User: What surface of the target, a DUF192 domain-containing protein from Alcaligenaceae, does this minibinder cover?

Target: MVASDRQQTITYCLSPLAKIKGLLTKTSLPAGEYYVFPSCQAIHTFGMRFAIDVIFCNKEGLILKYCRQVVPNRIVFCRDAFFAIELCANEFLNQEQLKIIVSTCLKLDKSYPQRIRWI

Starting binder: QKEYKFGDYGILTVNIKKLKDGITKLTFSLKLKNKPDVELIYKGDEKLMKIIEKDRIEFFKYNFENIVKLLQ

The two are predicted to dock like this:
Amino acid sequence: MVASDRQQTITYCLSPLAKIKGLLTKTSLPAGEYYVFPSCQAIHTFGMRFAIDVIFCNKEGLILKYCRQVVPNRIVFCRDAFFAIELCANEFLNQEQLKIIVSTCLKLDKSYPQRIRWI
Amino acid sequence: QKEYKFGDYGILTVNIKKLKDGITKLTFSLKLKNKPDVELIYKGDEKLMKIIEKDRIEFFKYNFENIVKLLQ
């Protein structure tokens, strides 16, 4: 995991209201903070105050689309996505680090309400 | 608030709170031995958060050692 020597915070936005509010009240998104949006094929940045990176994944954790430096007032879309992750635009992760983040999200909180997945 | 100690591996603290906007926030704080802390937050409606709380507490109790290894 990318949590080598810093606190990691993973926030899952699971209701329509939580998804809409997302990052709208924040002025930044530090490295090590990740926002996960299950059942999400589109991310908008309207009302945001900073740029972010967005990762779209299928249900197996394959990265389908990695959108870097998404500025405010944009929409990004990935038709086949199962979930999306918003993360710091300053954190340039290599492919292995991206896979680790995605795998952690899948193992720690996949499949509410019907599934429990083990590591 | 609930607290679960897992031998020498760490401490899991569970907190659930209604926010002013009607969103319920469920927080799992993992204090790990000799490792940075990890925080898992779930935001949504209250009924869903309570179901996740029960499910994830059972998951952590059964798998704590493996989860700690995954988060390193």

Expert: It covers an exposed strand edge, target Q8 to C13, plus the flanking loops and parts of nearby helices. The binder's fourth strand pairs with that edge through backbone hydrogen bonds. All structures and binding changes here are computed, not measured.

User: Each design applies binder replacements to the reference, meaning the best design so far. Does binding survive P36K+K43I+R56W intact?

Expert: No, predicted binding weakens sharply. In the reference, loop residue P36 rests against target D5 and R6, strand residue K43 meets target T11, and helical R56 grazes target L108 and I116. The variant cannot be placed reliably, so its contacts are unknown.

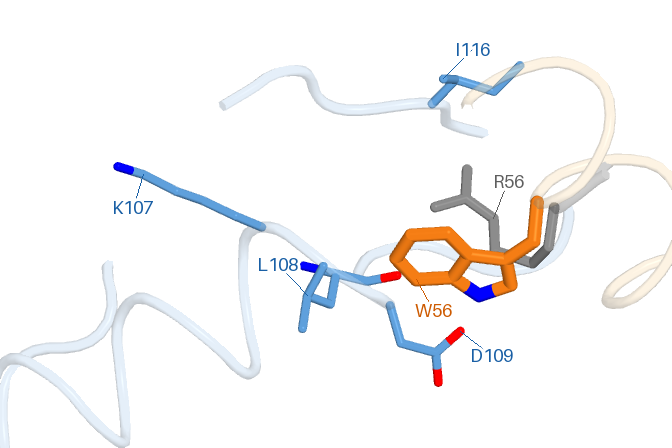
R56W overlaid on the reference near target L108 and I116, with the old side chain gray, the new orange and target residues blue. The close-ups each come from a single predicted structure, whose polar contacts are dashed; some don't hold up in repeat predictions, and the text doesn't count them.

User: Does T24I+I41E+F59L bind more tightly than the reference?

Expert: No, far less tightly in the prediction, with no dependable pose. Strand residue T24 and helical F59 lack steady target contacts, whereas I41, on the pairing strand, lies across target T9 and T11. Glutamate may suit their methyl groups poorly.

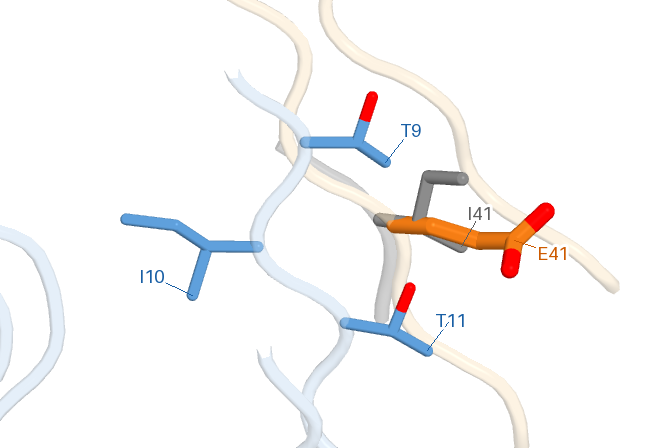
I41E overlaid near target T9 and T11.

User: Consider I23K+I41E+F59L. Does it raise, lower or preserve binding?

Expert: It lowers predicted binding greatly, leaving the placement uncertain. Third-strand I23 normally touches target L17 and A18, so this design puts charges at both that nonpolar patch and the threonines.

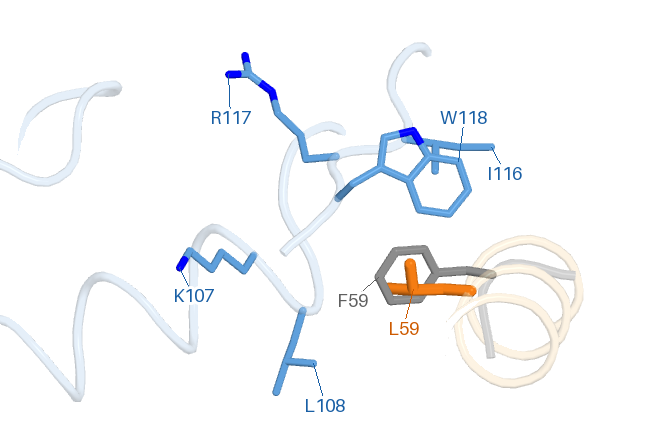
F59L overlaid near target L108, I116 and W118.

User: Does I23K+D37P+I41D cost us any binding?

Expert: Yes, a large loss is predicted, and no clear pose emerges. Besides charging both isoleucine sites, it alters loop residue D37, whose backbone bonds to target Q8. Proline, rigid and lacking an amide hydrogen, could disturb that pairing.

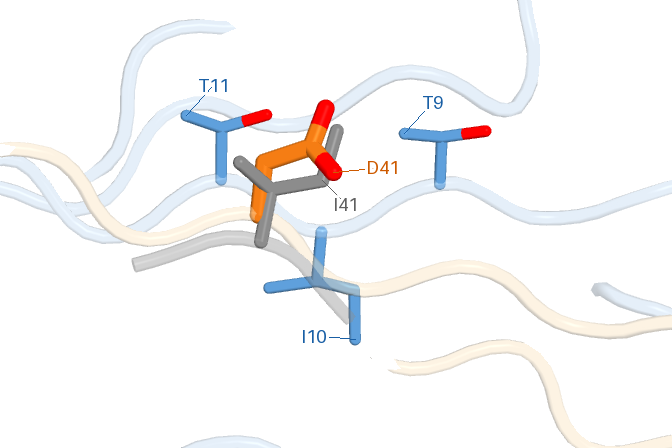
I41D overlaid near target T9 and T11.

User: Does binding survive G44Q+L48F+L70T?

Expert: No, it is expected to weaken severely, with no trustworthy pose. Strand residue G44 originally skims target S15 and A18, while helical L48 and L70 meet target L14 and K107, respectively. Extra bulk at 44 or 48 might crowd the target's loop.

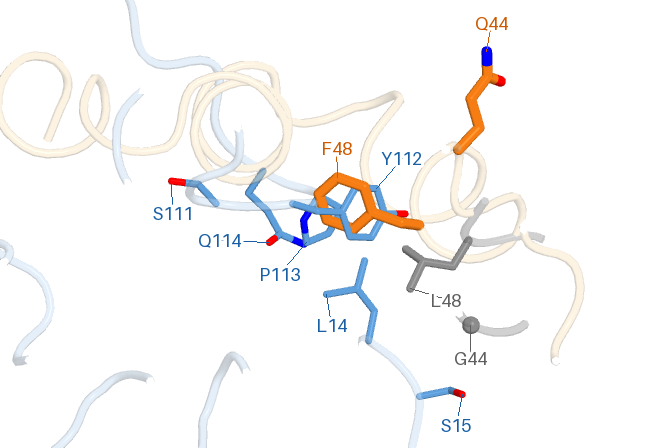
L48F and G44Q overlaid near target L14, S15 and Y112.

User: Is I41K+R56L+I67T a tighter binder than the reference?

Expert: No, it is modelled as far weaker, its position unresolved. Helical R56 and I67 only brush the target, so I41 is the likelier cause: positive charge may suit the threonines no better than negative.

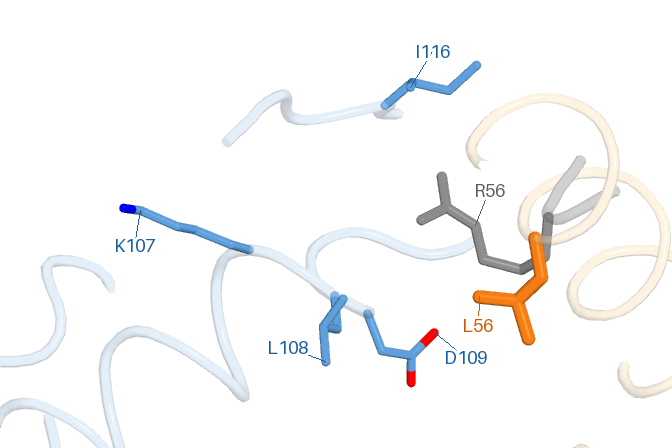
R56L overlaid near target L108 and I116.

User: Does K43E+L48K+F59L raise, lower or preserve binding?

Expert: It lowers computed binding steeply. No reliable pose shows why, but it reverses the charge beside target T11 and introduces one against the nonpolar target L14.

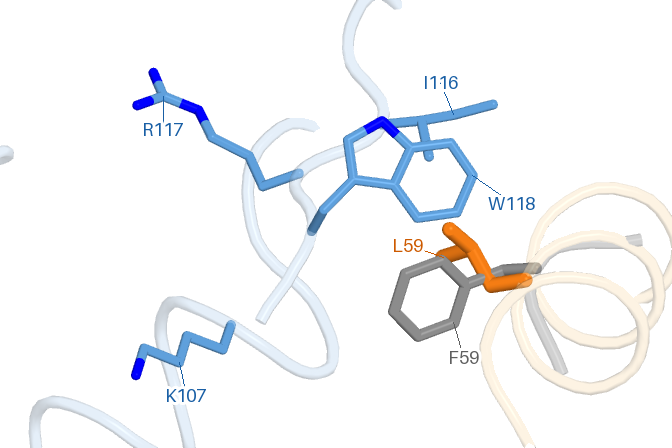
F59L overlaid near target K107, I116 and W118.

User: Is there a cost to L40A+M49V+R56G?

Expert: Yes, a heavy predicted one, without a settled pose. Strand residue L40 normally covers target I10, and helical M49 meets target L14. Shorter side chains may not reach them, and glycine could loosen the helix.

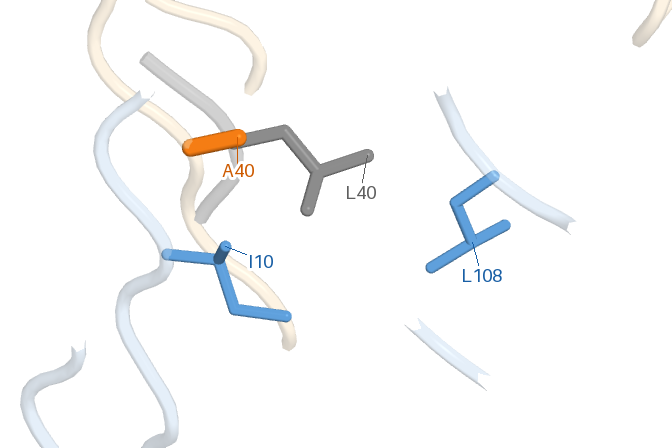
L40A overlaid near target I10 and L108.

User: Does binding come through P36E+E39D+I67K intact?

Expert: No, modelled binding falls sharply and the arrangement becomes uncertain. E39 pairs with target Q8 and I10 through its backbone, and aspartate generally favors strands less. Losing the loop proline or putting lysine near target L108 could also matter.

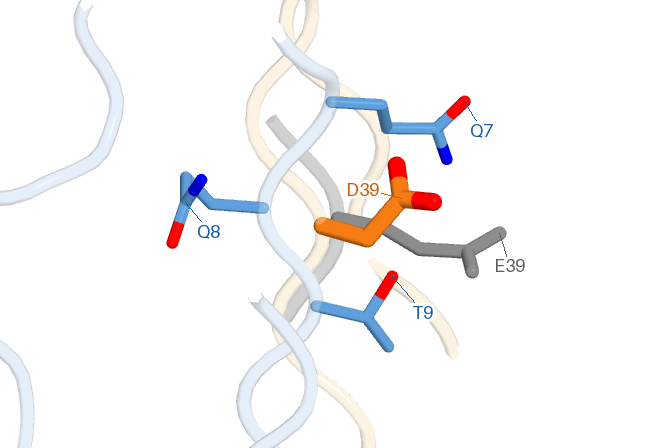
E39D overlaid near target Q7, Q8 and T9.

User: Does L48V+I51T+N66L bind more tightly than the reference?

Expert: No, much less tightly by prediction, with no convincing placement. Of these helix positions, only L48 steadily touches the target, at L14. Valine may fit there poorly, and both valine and threonine are weak helix formers.

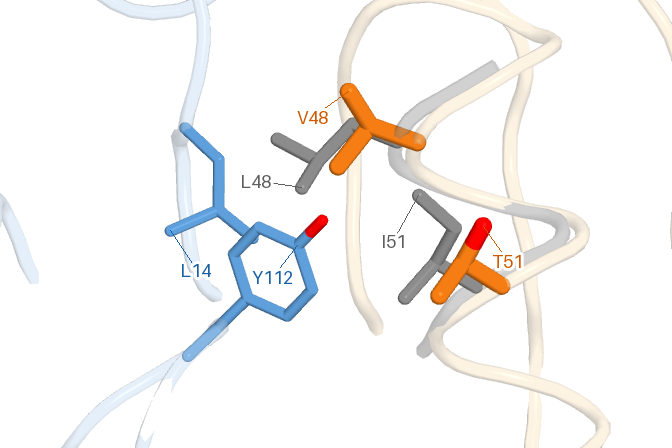
L48V and I51T overlaid near target L14 and Y112.

User: Consider L19E+E39K+K43Q. Does binding rise, fall or hold?

Expert: Predicted binding rises, and this design becomes the reference. K39 and Q43 retain the backbone pairing and still lie against target T9 and T11, respectively. Position 19, on the second strand, makes no steady target contact before or after, while helical D55 trades target I116 for Y112. Such similar contacts neither explain the gain nor single out a replacement.

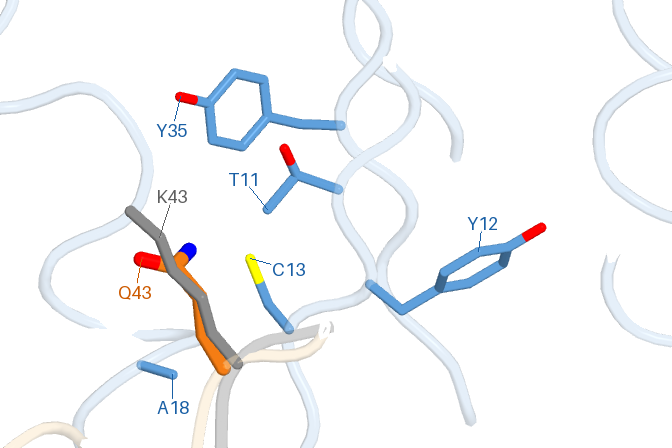
K43Q near target T11, Y12 and C13.

User: Does adding I52K+R56I+Y62N cost anything?

Expert: No, it gains predicted binding, so these helix replacements join the reference. Where I52 only grazes target L14, K52 settles against it, plausibly through lysine's long hydrocarbon stem. I56 gives up the arginine's hydrogen bond to target S111, D55 leaves target Y112, and position 62 stays out of steady contact. The individual contributions cannot be separated.

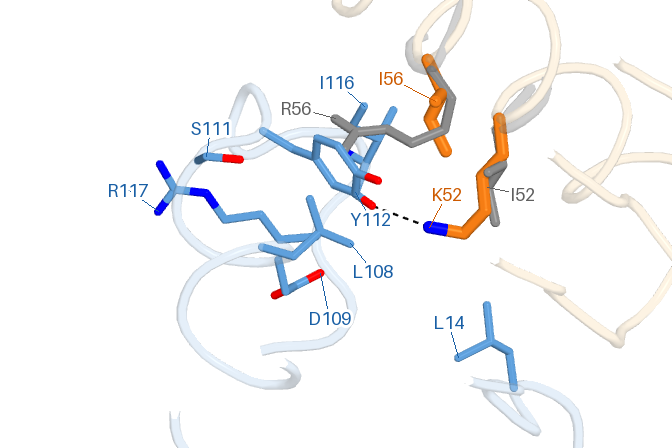
I52K and R56I near target L14, S111 and Y112.

User: Does binding survive K39A+Y42L+I56L intact?

Expert: No, it weakens greatly in the prediction. A39 keeps the strand contacts, and L56 stays off the target. On the pairing strand, L42 retains the tyrosine's partners, target Y12 and L14, and adds target L108. However, the binder shifts, parting L40 from target L108, K52 from target L14 and L70 from target K107. The aromatic ring may help set how the binder sits.

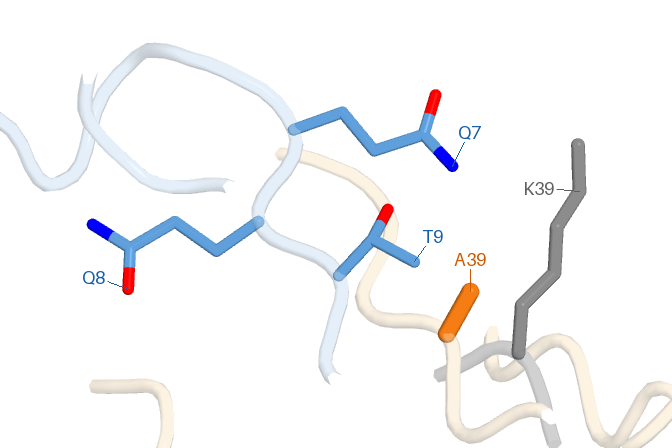
K39A near target Q7, Q8 and T9.

User: Does L40K+Q43E+I56F hold the target more tightly than the reference does?

Expert: No, far less tightly as modelled, with no credible pose. The reference's L40 nestles against target I10 and L108, where burying lysine's charge would probably be costly. The other replacements may contribute.

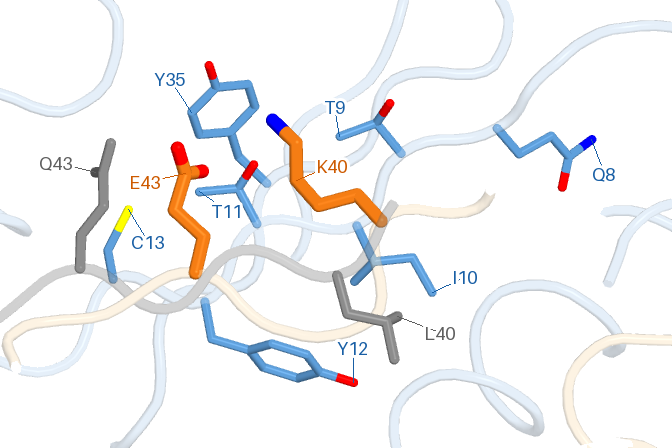
Q43E and L40K overlaid near target I10, T11 and Y12.

User: Consider Y42I+I56V+L71Y. Does it raise, lower or preserve binding?

Expert: It lowers expected binding substantially. I42 keeps target L14 but exchanges target Y12 for L108, and V56 makes no steady contact. Near the helix end, L71's packing and backbone bond with target M1 give way to tyrosine contacts with target Q8 and I10. The binder shifts and K52 loses target L14, again consistent with a positioning role for Y42.

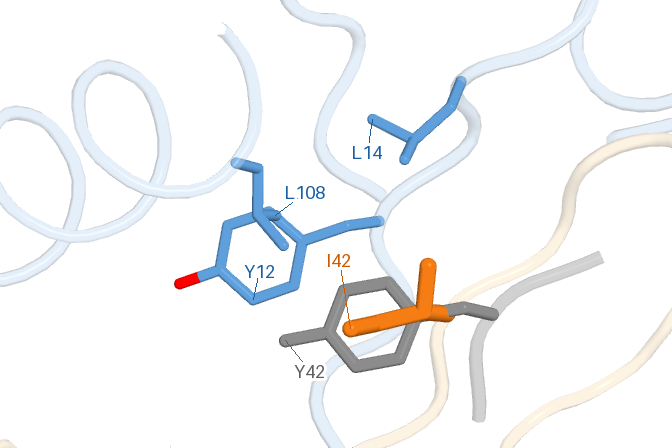
Y42I near target Y12, L14 and L108, with the old binder laid onto the new pose.

User: Does I56A+F59Y+L71H cost us anything?

Expert: Yes, much of the predicted binding. A56 remains off the target, Y59 newly reaches target S111, and H71 meets target L108 instead of M1. Losing the M1 contact may matter, as with L71Y, though neither design isolates it.

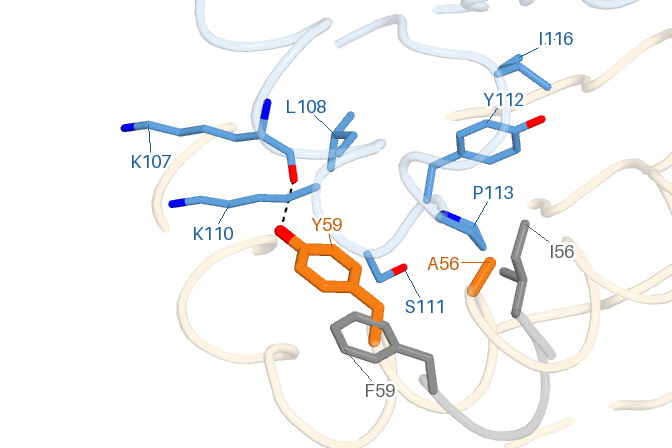
F59Y and I56A near target L108, S111 and Y112.

User: Does binding withstand K39E+I41D+Q43E?

Expert: No, computed binding drops steeply, leaving no reliable pose. These side chains share the strand face over target T9 and T11. A row of carboxylates there may repel one another, besides removing isoleucine's nonpolar surface.

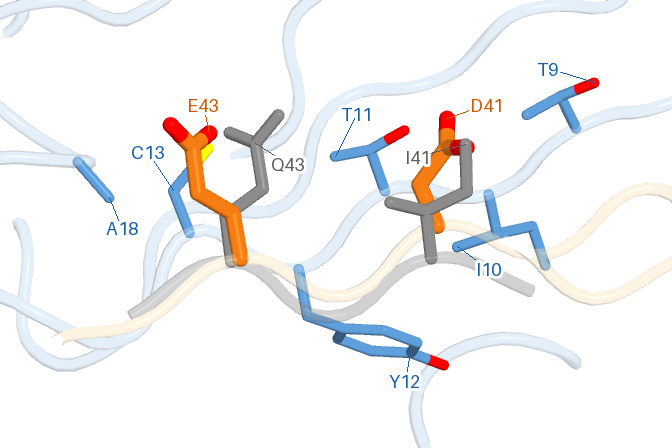
Q43E and I41D overlaid near target T9, T11 and C13.

User: Does D37Y+K39H+F59E bind more tightly than the reference?

Expert: No, less tightly by prediction, though the loss is less severe. Y37 and H39 keep the backbone pairing, and H39 adds a hydrogen bond to target Q7. Yet the binder shifts, and L40, K52 and L70 lose target L108, L14 and K107, respectively. E59 has no steady target contact, but replacing phenylalanine could disturb the binder's own packing.

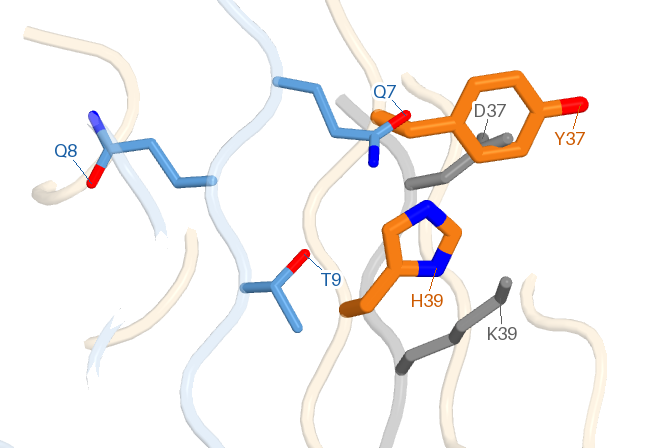
K39H and D37Y near target Q7, Q8 and T9.

User: Does Q43S+F59L+L70E raise, lower or preserve binding?

Expert: It lowers predicted binding sharply. S43 keeps its backbone bonds but no longer packs against target T11, and L59 stays out of contact. E70 abandons target K107 and L108 and merely brushes target E96 as the binder shifts. New contacts, including N62 with target K107, apparently fail to make up for the lost packing.

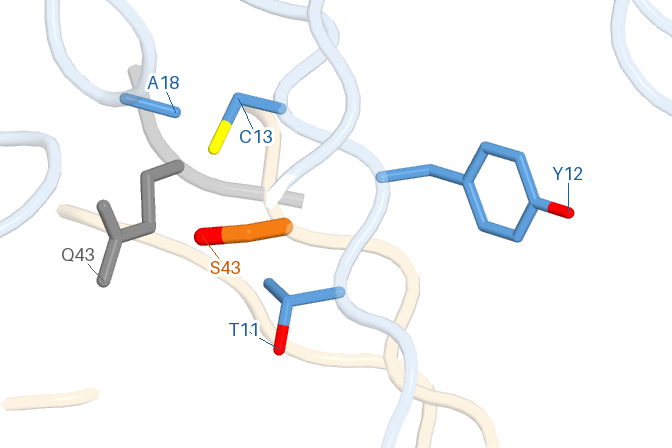
Q43S near target T11, Y12 and C13.

User: Which design is best overall?

Expert: The one carrying L19E+E39K+K43Q+I52K+R56I+Y62N, predicted to bind far better than the start, with a confidently modelled interface.

Final binder: QKEYKFGDYGILTVNIKKEKDGITKLTFSLKLKNKPDVKLIYQGDEKLMKIKEKDIIEFFKNNFENIVKLLQ

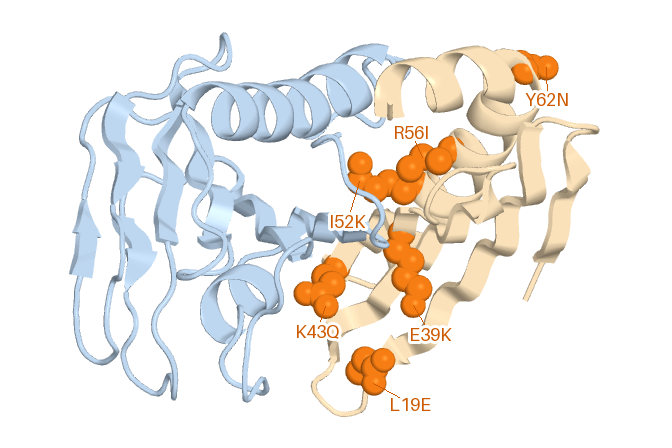
The final complex, with the target pale blue, the binder pale orange and side chains that differ from the start as orange spheres.

User: What does this target want from a binder?

Expert: The predictions favor backbone pairing along target Q8 to L14, supported by nonpolar packing. That means leucine at binder position 40 against target I10 and L108, isoleucine at 41 over the threonines, and tyrosine at 42 against target Y12 and L14, flanked by long polar side chains such as K39 and Q43.

On the binder's helix, they favor long side chains at 49 and 52 reaching target L14, nonpolar I67 and L70 against target L108, and L71 against target M1. Elsewhere, I23 covers target L17 and A18, D21 forms a salt bridge with target K21, and P36 and D37 follow target D5 to Q8.

They disfavor designs with charge at 23, 40, 41 or 70, glutamate at 43, or smaller side chains at 40 or 42, and new contacts do not rescue the shifted poses. Because the replacements always come in groups, each single-position preference remains an inference.